Side-chain changes in a nanobody against a Hymenobacter DUF5675 protein

The nanobody studied here covers a surface made of one face of a helix, the neighboring strands and the adjoining loops of its target, a DUF5675 family protein from Hymenobacter. Nonpolar side chains occupy the middle of this surface, with polar and charged ones around the rim.

Target sequence (possibly one domain of the protein): MKTATLVVTRKWLSKKCTVGQLTLNGILFCYTLEDVVRKSGEAKVHSATAIPAGTYPVILNISNRFKKLMPLVQNVPGFAGVRIHPGNTAADTQGCLLVGLSKMQTNDKIYNSQAAYEQLMAKLVEFDRITLTIQ

Starting nanobody: QVQLVETGGGLVQPGGSLRLSCTASGFTSSNYVMTWYRQAPGKQRELVAVINIRKGSTNYTDSVRGRFTISRDNTKNMVYLQMNSLKPEDTAVYYCNVFLSSSWGQGTQVTVSS

Structure prediction before any mutation:
Amino acid sequence: MKTATLVVTRKWLSKKCTVGQLTLNGILFCYTLEDVVRKSGEAKVHSATAIPAGTYPVILNISNRFKKLMPLVQNVPGFAGVRIHPGNTAADTQGCLLVGLSKMQTNDKIYNSQAAYEQLMAKLVEFDRITLTIQ
Amino acid sequence: QVQLVETGGGLVQPGGSLRLSCTASGFTSSNYVMTWYRQAPGKQRELVAVINIRKGSTNYTDSVRGRFTISRDNTKNMVYLQMNSLKPEDTAVYYCNVFLSSSWGQGTQVTVSS
């Protein structure tokens, strides 16, 4: 069984969004962008809250909304429909994980998201199992 | 370079069936995901079905789930799309491809009309 272990390390947390780095099986792959990380005891803001830190199974299936084969992050407490997909800013994420090849120095935008996403998908289709750890 | 040939399209009545075939050559074994897309007049090309040809796992859009079946014959390097219970909204040019490839075949026309 061939496993892809994705690890997102949240590095730049702000009141606007969360930027981090993604590794695939220990090798740095790209940048990430998520909604705001809210601390324990803070209220969740619908479609504007990053998912809890933790380890999640990921499957590839067709998104009915986007009509594309996409990663679905499973078993996320309090969240449904969490995907990894292209997008550049917090307004694009709606609770999902965005990927990009570079980031803005101010840490509120990522770039080349479609290219990063396609490169990630090209790797993920080679694996039997995918896990995502957010830390 | 990936080369793709789609066959099996035609004109059928609503409720009818067609079986599309795809031959693919020139692709590497590192990407096992084969796809069927379709493009109706005036619309963007949309993904219809996927198969992992190593594992045999499949997935479909909701609009075709239960009516279409993607399958493979690895000994012949063939991928198929069995289309049952066809509806006028299934009318499109159908394309097969290796997932994420930018090279497209000519496609095969499926027309569902009474």
């Amino acid at each position: 069984m061939k496993t892809a272990t994705l690890v997102v390390t949240r590095k730049w947390l702000s009141k606007k969004c969360t930027v981090g780095q993604l590794t695939l099986n220990g090798i740095l792959f790209c940048y990430t962008l998520e909604d705001v990380v809210r601390k324990s005891g803070e209220a969740k803001v619908h479609s504007a809250t990053a998912i809890p830190a933790g380890t999640y199974p990921v499957i590839l299936n067709i998104s009915n909304r986007f009509k594309k084969l996409m990663p679905l992050v499973q078993n996320v407490p309090g969240f449904a429909g969490v995907r990894i997909h292209p997008g550049n800013t917090a307004a694009d994420t709606q609770g999902c994980l965005l990927v990009g090849l570079s980031k803005m120095q101010t840490n509120d935008k990522i770039y080349n998201s479609q290219a990063a996403y396609e490169q990630l998908m090209a790797k993920l289709v080679e694996f039997d199992r995918i896990t995502l750890t957010i830390q | 370079q990936v080369q793709l040939v789609e066959t099996g399209g035609g004109l059928v009545q609503p409720g009818g069936s067609l079986r599309l075939s795809c031959t693919a050559s020139g692709f590497t074994s590192s990407n096992y995901v084969m796809t069927w897309y379709r493009q109706a007049p005036g619309k963007q090309r949309e993904l219809v079905a996927v198969i992992n040809i190593r594992k045999g796992s499949t997935n479909y859009t909701d609009s075709v789930r239960g009516r279409f079946t993607i399958s493979r014959d690895n000994t012949k390097n063939m991928v198929y799309l069995q289309m049952n219970s066809l509806k006028p909204e299934d009318t499109a040019v159908y394309y097969c491809n290796v997932f994420l490839s930018s090279s497209w075949g000519q496609g095969t026309q499926v027309t569902v009309s009474s």

Residues are numbered sequentially along each chain, without an antibody numbering scheme. All structures, and all judgments of whether a change helps binding, come from computation rather than experiment.

At the start, nanobody residues V33, F99 and L100 meet the target helix around M121, A122 and V125. Its L47, V50, N59 and T61 gather around the target's strand residue I62, while R54 and D62 reach the target's loop residues D128 and N64, respectively. Each step alters the best design so far, called the parent. Changes always refer to the nanobody.

1. F99Y, in CDR3, raises predicted affinity. Like phenylalanine, tyrosine lies against target residues L69, M121 and V125, bridging strand and helix. The added hydroxyl has no evident partner, so the contacts do not explain the gain. Y99 is carried forward.

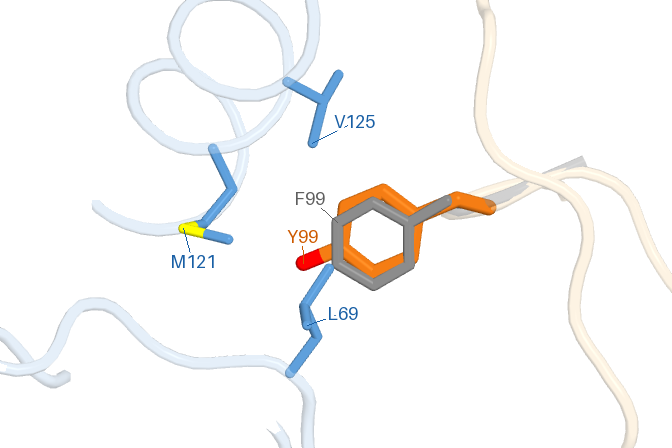
F99Y beside target L69, M121 and V125, with the old side chain in gray, the new one in orange and target residues in blue. The close-ups each come from a single predicted structure, whose polar contacts are dashed; a bond that most other predictions lack is treated as absent in the text.

2. With N59Y in CDR2 and L100Y in CDR3, predicted affinity is much lower. In the parent, N59 touches target N61 and I62 and hydrogen-bonds to the I62 backbone, while L100 rests on target M121 and A122. The variant cannot be placed reliably on the target. Either ring may be too bulky, but their effects cannot be separated, and both changes are dropped.

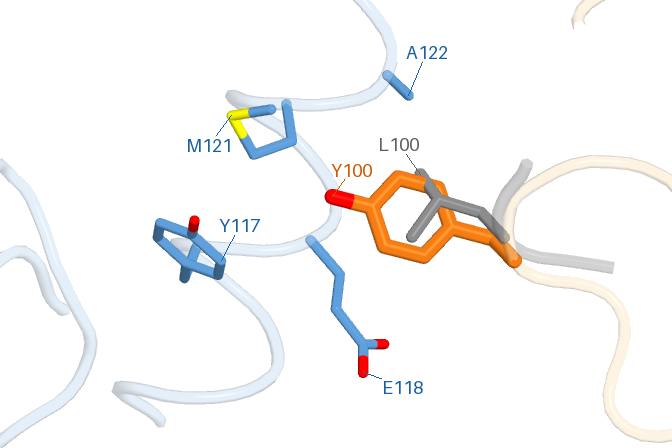
L100Y with target residues Y117, E118, M121 and A122.

3. L100K underperforms the parent in silico. Lysine gives up leucine's contacts with target M121 and A122 and only grazes E118, forming no salt bridge with it. Nanobody N59 also loses its packing against target I62. A flexible, charged side chain seems a poor substitute on this nonpolar stretch of helix, and L100 stays.

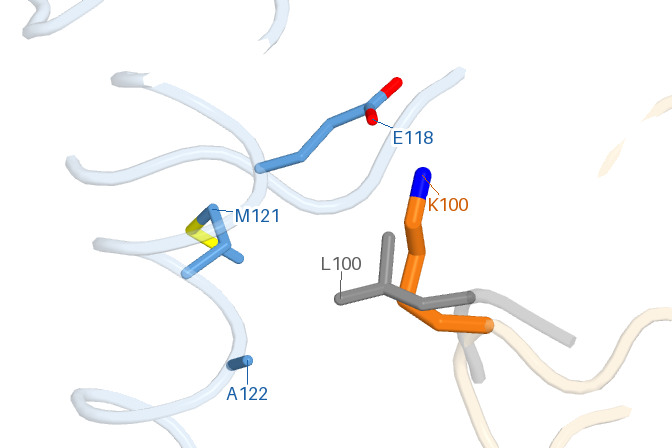
L100K with target residues E118, M121 and A122.

4. Y99W is predicted to bind far more weakly. Tyrosine fits among target L69, M121 and V125, whereas the tryptophan variant yields no dependable model of the complex. The site probably accommodates a single ring more easily than the broader indole. Y99 is retained.

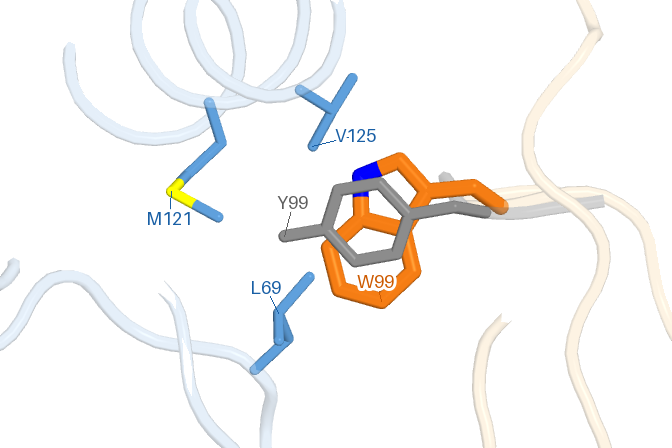
Y99W with target residues L69, M121 and V125.

5. When N31I and Y32I are made together in CDR1, predicted affinity increases. Position 31 has no persistent target contact before or after. At position 32, tyrosine touches target E126, and isoleucine reaches V125 as well. The extra nonpolar contact could help, but this step cannot apportion the gain between the changes. Both enter the parent.

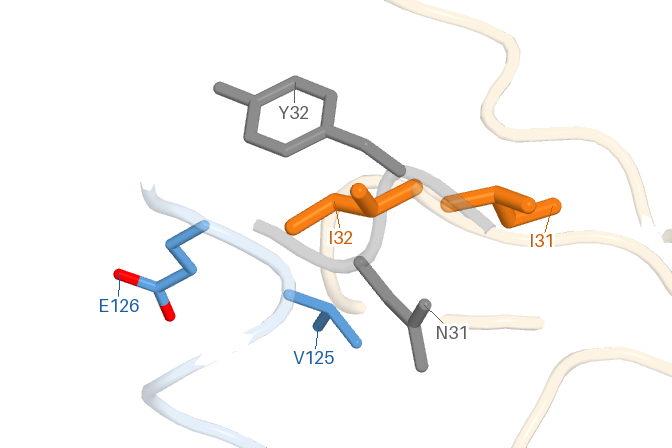
N31I and Y32I with target residues V125 and E126.

6. R54D, in CDR2, lowers predicted affinity. Arginine forms a salt bridge with target D128, lies against E126 and hydrogen-bonds to the E126 backbone. Aspartate keeps none of this and brings a negative charge toward an acidic edge, where it is probably repelled. Nanobody K55 takes over the bridge to D128, and other contacts shift, without making up the loss. R54 stays.

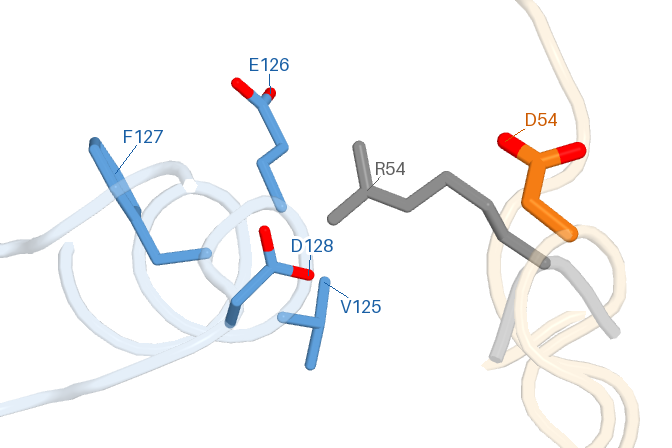
R54D with target residues V125, E126, F127 and D128.

7. Predicted affinity falls sharply with Y99L. Leucine still touches target L69 but loses M121 and V125, and a new salt bridge from nanobody E46 to target K67 does not compensate. Nonpolar character alone appears insufficient: the length and flat face of the ring may be needed to reach both strand and helix. The parent is unchanged.

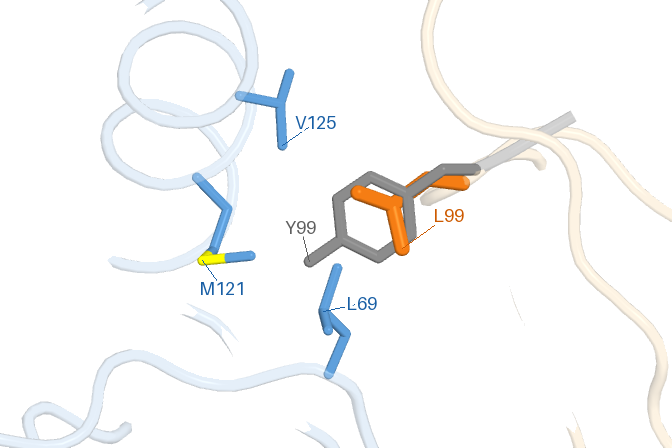
Y99L with target residues L69, M121 and V125.

8. V50T, in CDR2, leaves predicted affinity about the same. Valine sits against target I62, while the similarly shaped but more polar threonine only brushes I62 and L69. Nanobody N59 gains contact with L69, but the hydrogen bonds from N59 and R54 to the target backbone disappear. The position tolerates a hydroxyl without benefit, so V50 remains.

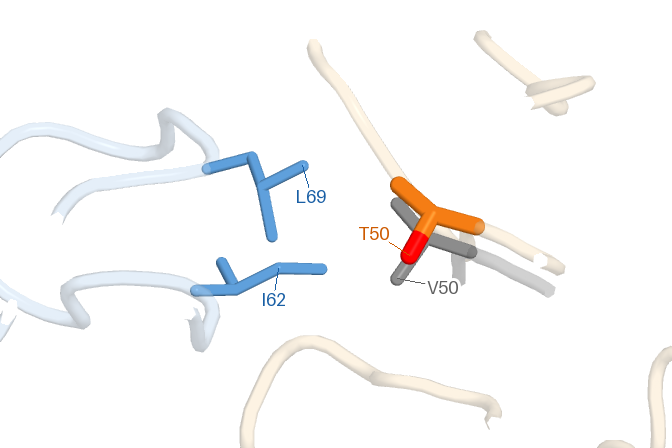
V50T with target residues I62 and L69.

9. Y99D underperforms by a wide margin in silico. The ring that covers target L69, M121 and V125 is gone, and no trustworthy bound arrangement emerges. Aspartate is short, and burying its charge among nonpolar side chains would mean shedding water with no partner in return. The change is discarded.

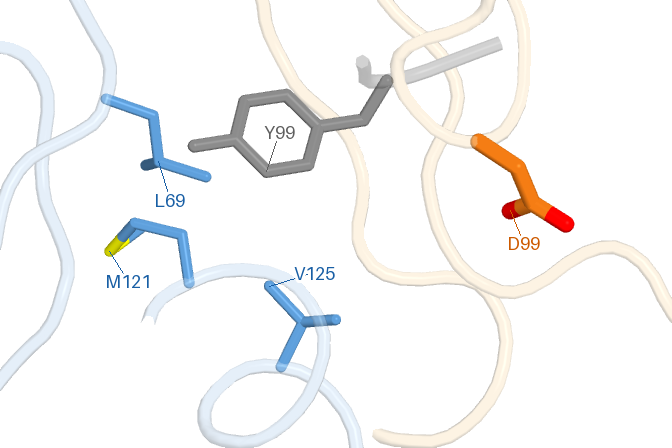
Y99D, overlaid on the parent's pose, with target residues L69, M121 and V125.

10. N52W, in CDR2, is predicted to bind much more tightly. Asparagine hardly reaches target V125, whereas tryptophan lies against L60 and L69 and hydrogen-bonds to the V125 backbone. The indole probably fills unused nonpolar space while its NH finds a polar partner. Salt bridges also appear from nanobody E46 to target K67 and from nanobody K55 to target D128, although R54 loses its hydrogen bond to E126 and N59 its packing against I62. This variant becomes the parent.

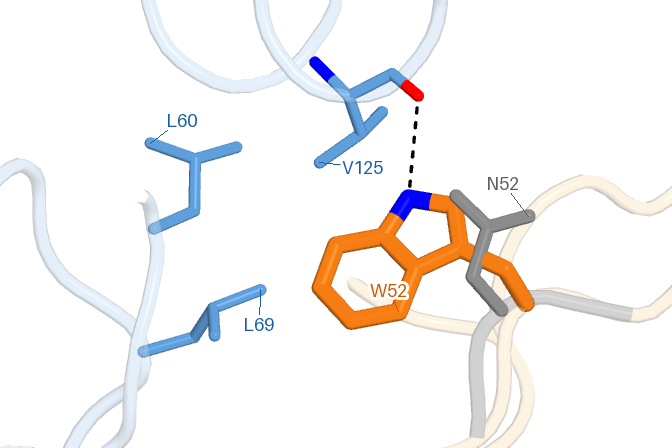
N52W with target residues L60, L69 and V125.

11. For L100W, predicted affinity is lower. In this parent, leucine contacts target E118, M121 and A122, but tryptophan makes only glancing contact with A122. The larger side chain thus covers less of the helix, perhaps because its rigid rings cannot settle where leucine does. L100 is kept.

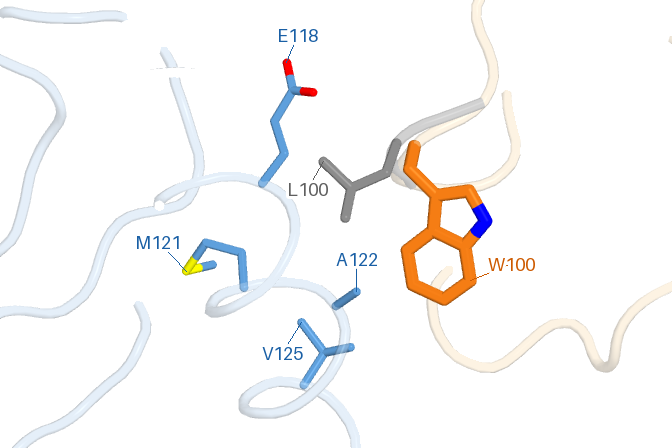
L100W with target residues E118, M121, A122 and V125.

12. I32Y restores the original CDR1 residue, and predicted affinity is essentially unchanged. Tyrosine keeps target E126 but loses V125, and the salt bridge between nanobody E46 and target K67 lapses. Isoleucine's extra contact therefore seems to matter little in this parent. The gain in step 5 may owe something to N31I, or W52 may since have masked the value of I32. The parent keeps I32.

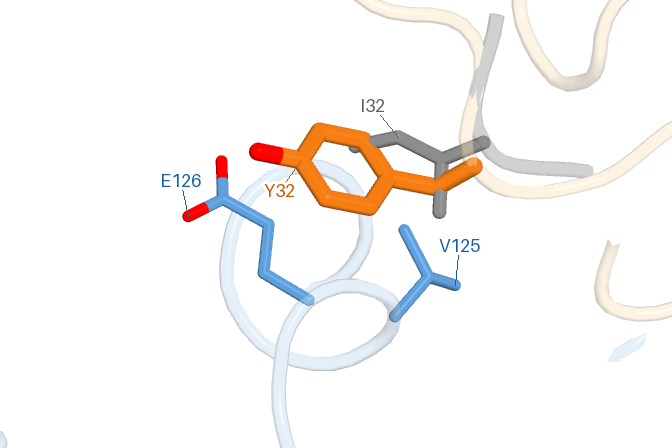
I32Y with target residues V125 and E126.

13. Predicted affinity decreases with V33I, in CDR1. Both valine and isoleucine touch target V125, so the contacts offer no explanation. The space may simply be too snug for an additional carbon. V33 stays.

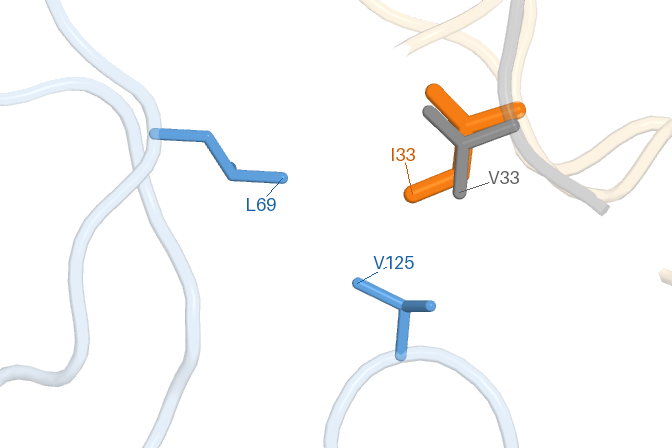
V33I with target residues L69 and V125.

14. K55Y and N59L, both in CDR2, together underperform in silico. Tyrosine replaces the salt bridge to target D128 with a faint contact. Leucine rests on target I62 but gives up N61 and the hydrogen bond to the I62 backbone. Nanobody W52 also loses target L60, and nanobody D62 loses part of its hold on target N64. Either change could be responsible, and neither is kept.

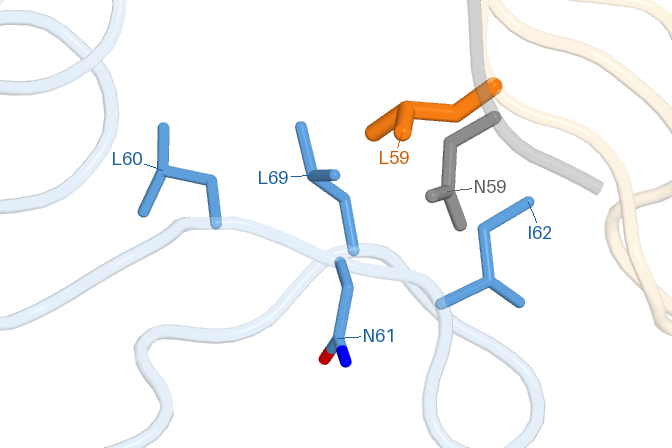
N59L with target residues L60, N61, I62 and L69.

15. The combination of N59F and Y99Q is predicted to bind far more weakly. It removes both the asparagine that bonds to the target's I62 backbone and the ring that spans L69, M121 and V125, and the variant has no reliable placement. Given the earlier results at position 99, losing the ring could be enough, though phenylalanine at 59 may add crowding. The parent stands.

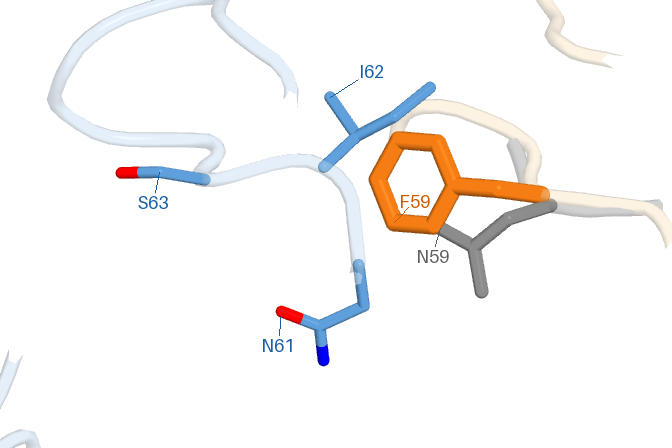
N59F, overlaid on the parent's pose, with target residues N61, I62 and S63.

16. Predicted affinity is lower when N59I is paired with Y99N. Isoleucine touches target I62 without the backbone hydrogen bond, and N99 makes no lasting target contact. The interface rearranges: nanobody Q44 and L47 engage target K67 and L100 reaches V125, while V50 loses I62, W52 loses L60 and E46 loses its salt bridge. The missing ring is a plausible cause, although it is not isolated here. Both changes are set aside.

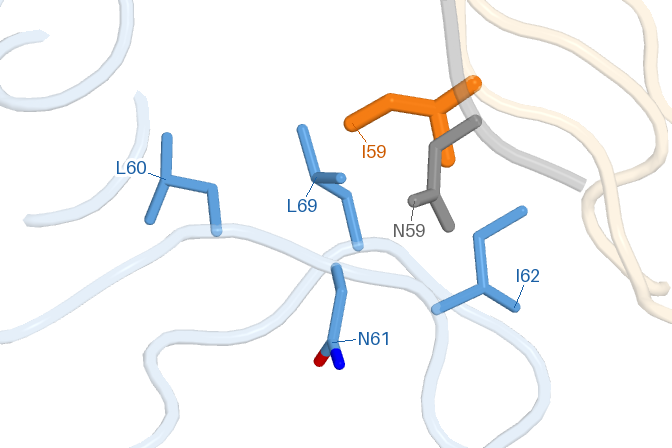
N59I with target residues L60, N61, I62 and L69.

17. L100F decreases predicted affinity. Phenylalanine preserves leucine's contacts with target M121 and A122 but loses E118. Taken with the lysine and tryptophan results, this suggests that the helix face prefers a compact, branched, nonpolar side chain. L100 remains.

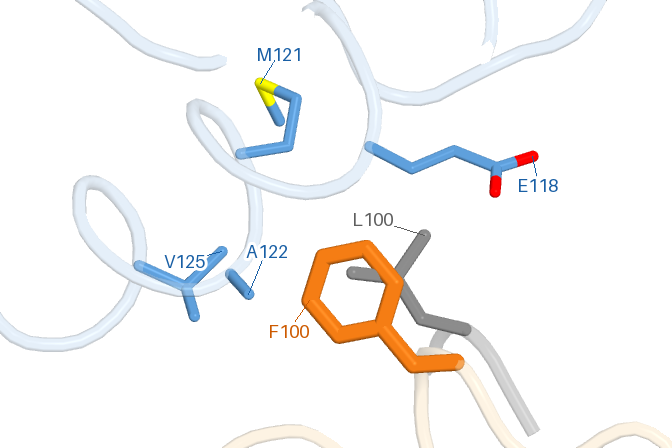
L100F with target residues E118, M121, A122 and V125.

18. N59V performs about as well as the parent in silico. Valine trades the contact with target N61 and the backbone hydrogen bond to I62 for nonpolar contact with I62. Nanobody L47 gains a main-chain hydrogen bond to target K67 and V50 reaches L69, while the D62 backbone loses its bond to target N64. Asparagine's hydrogen bond thus seems replaceable, but the exchange brings no advantage, and N59 is retained.

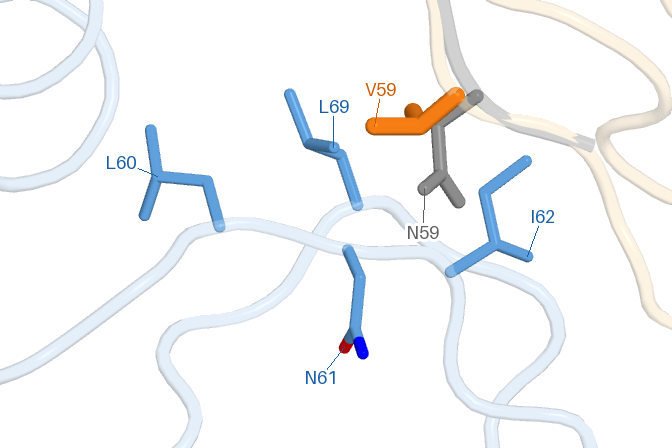
N59V with target residues L60, N61, I62 and L69.

The best design overall is the one from step 10, carrying N31I, Y32I, N52W and F99Y. Its interface is modelled with confidence, and its predicted affinity is much higher than that of the starting nanobody.

Final nanobody: QVQLVETGGGLVQPGGSLRLSCTASGFTSSIIVMTWYRQAPGKQRELVAVIWIRKGSTNYTDSVRGRFTISRDNTKNMVYLQMNSLKPEDTAVYYCNVYLSSSWGQGTQVTVSS

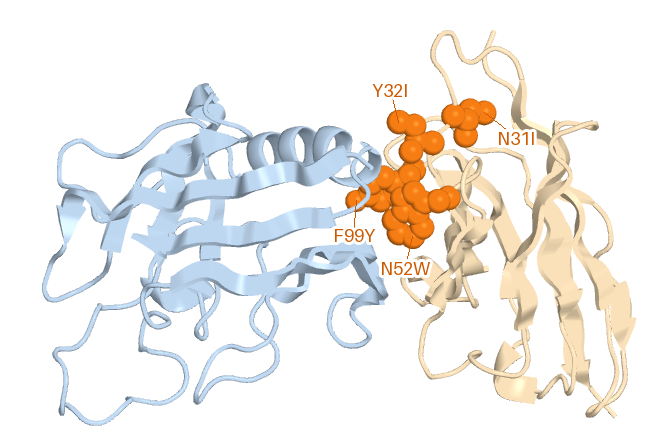
The final complex, with the target in pale blue, the nanobody in pale orange and side chains that differ from the start as orange spheres.

For this target, the predictions favor a binder that covers the nonpolar patch of L60, I62, L69, M121 and V125 with closely fitted side chains. Nanobody positions 52 and 99 appear to carry the interface. Tryptophan at 52 combines nonpolar contact with a hydrogen bond to the target backbone, and a single aromatic ring at 99, preferably tyrosine, links strand to helix. Leucine at 100 and valine at 33 support them along the helix, while framework L47 lies against the strands.

At the rim, the favored design keeps basic residues at 54 and 55, with K55 paired to target D128, and sets its E46 and D62 against target K67 and N64. There is some latitude elsewhere: isoleucine or tyrosine at 32, valine or threonine at 50, and asparagine or valine at 59. The predictions argue against an acid at 54, extra bulk at 33, and lysine or an aromatic ring at 100. Larger residues at 59 remain doubtful, having been tried only alongside other changes. Most strongly, the predictions disfavor enlarging the ring at 99 or replacing it with an aliphatic or charged side chain.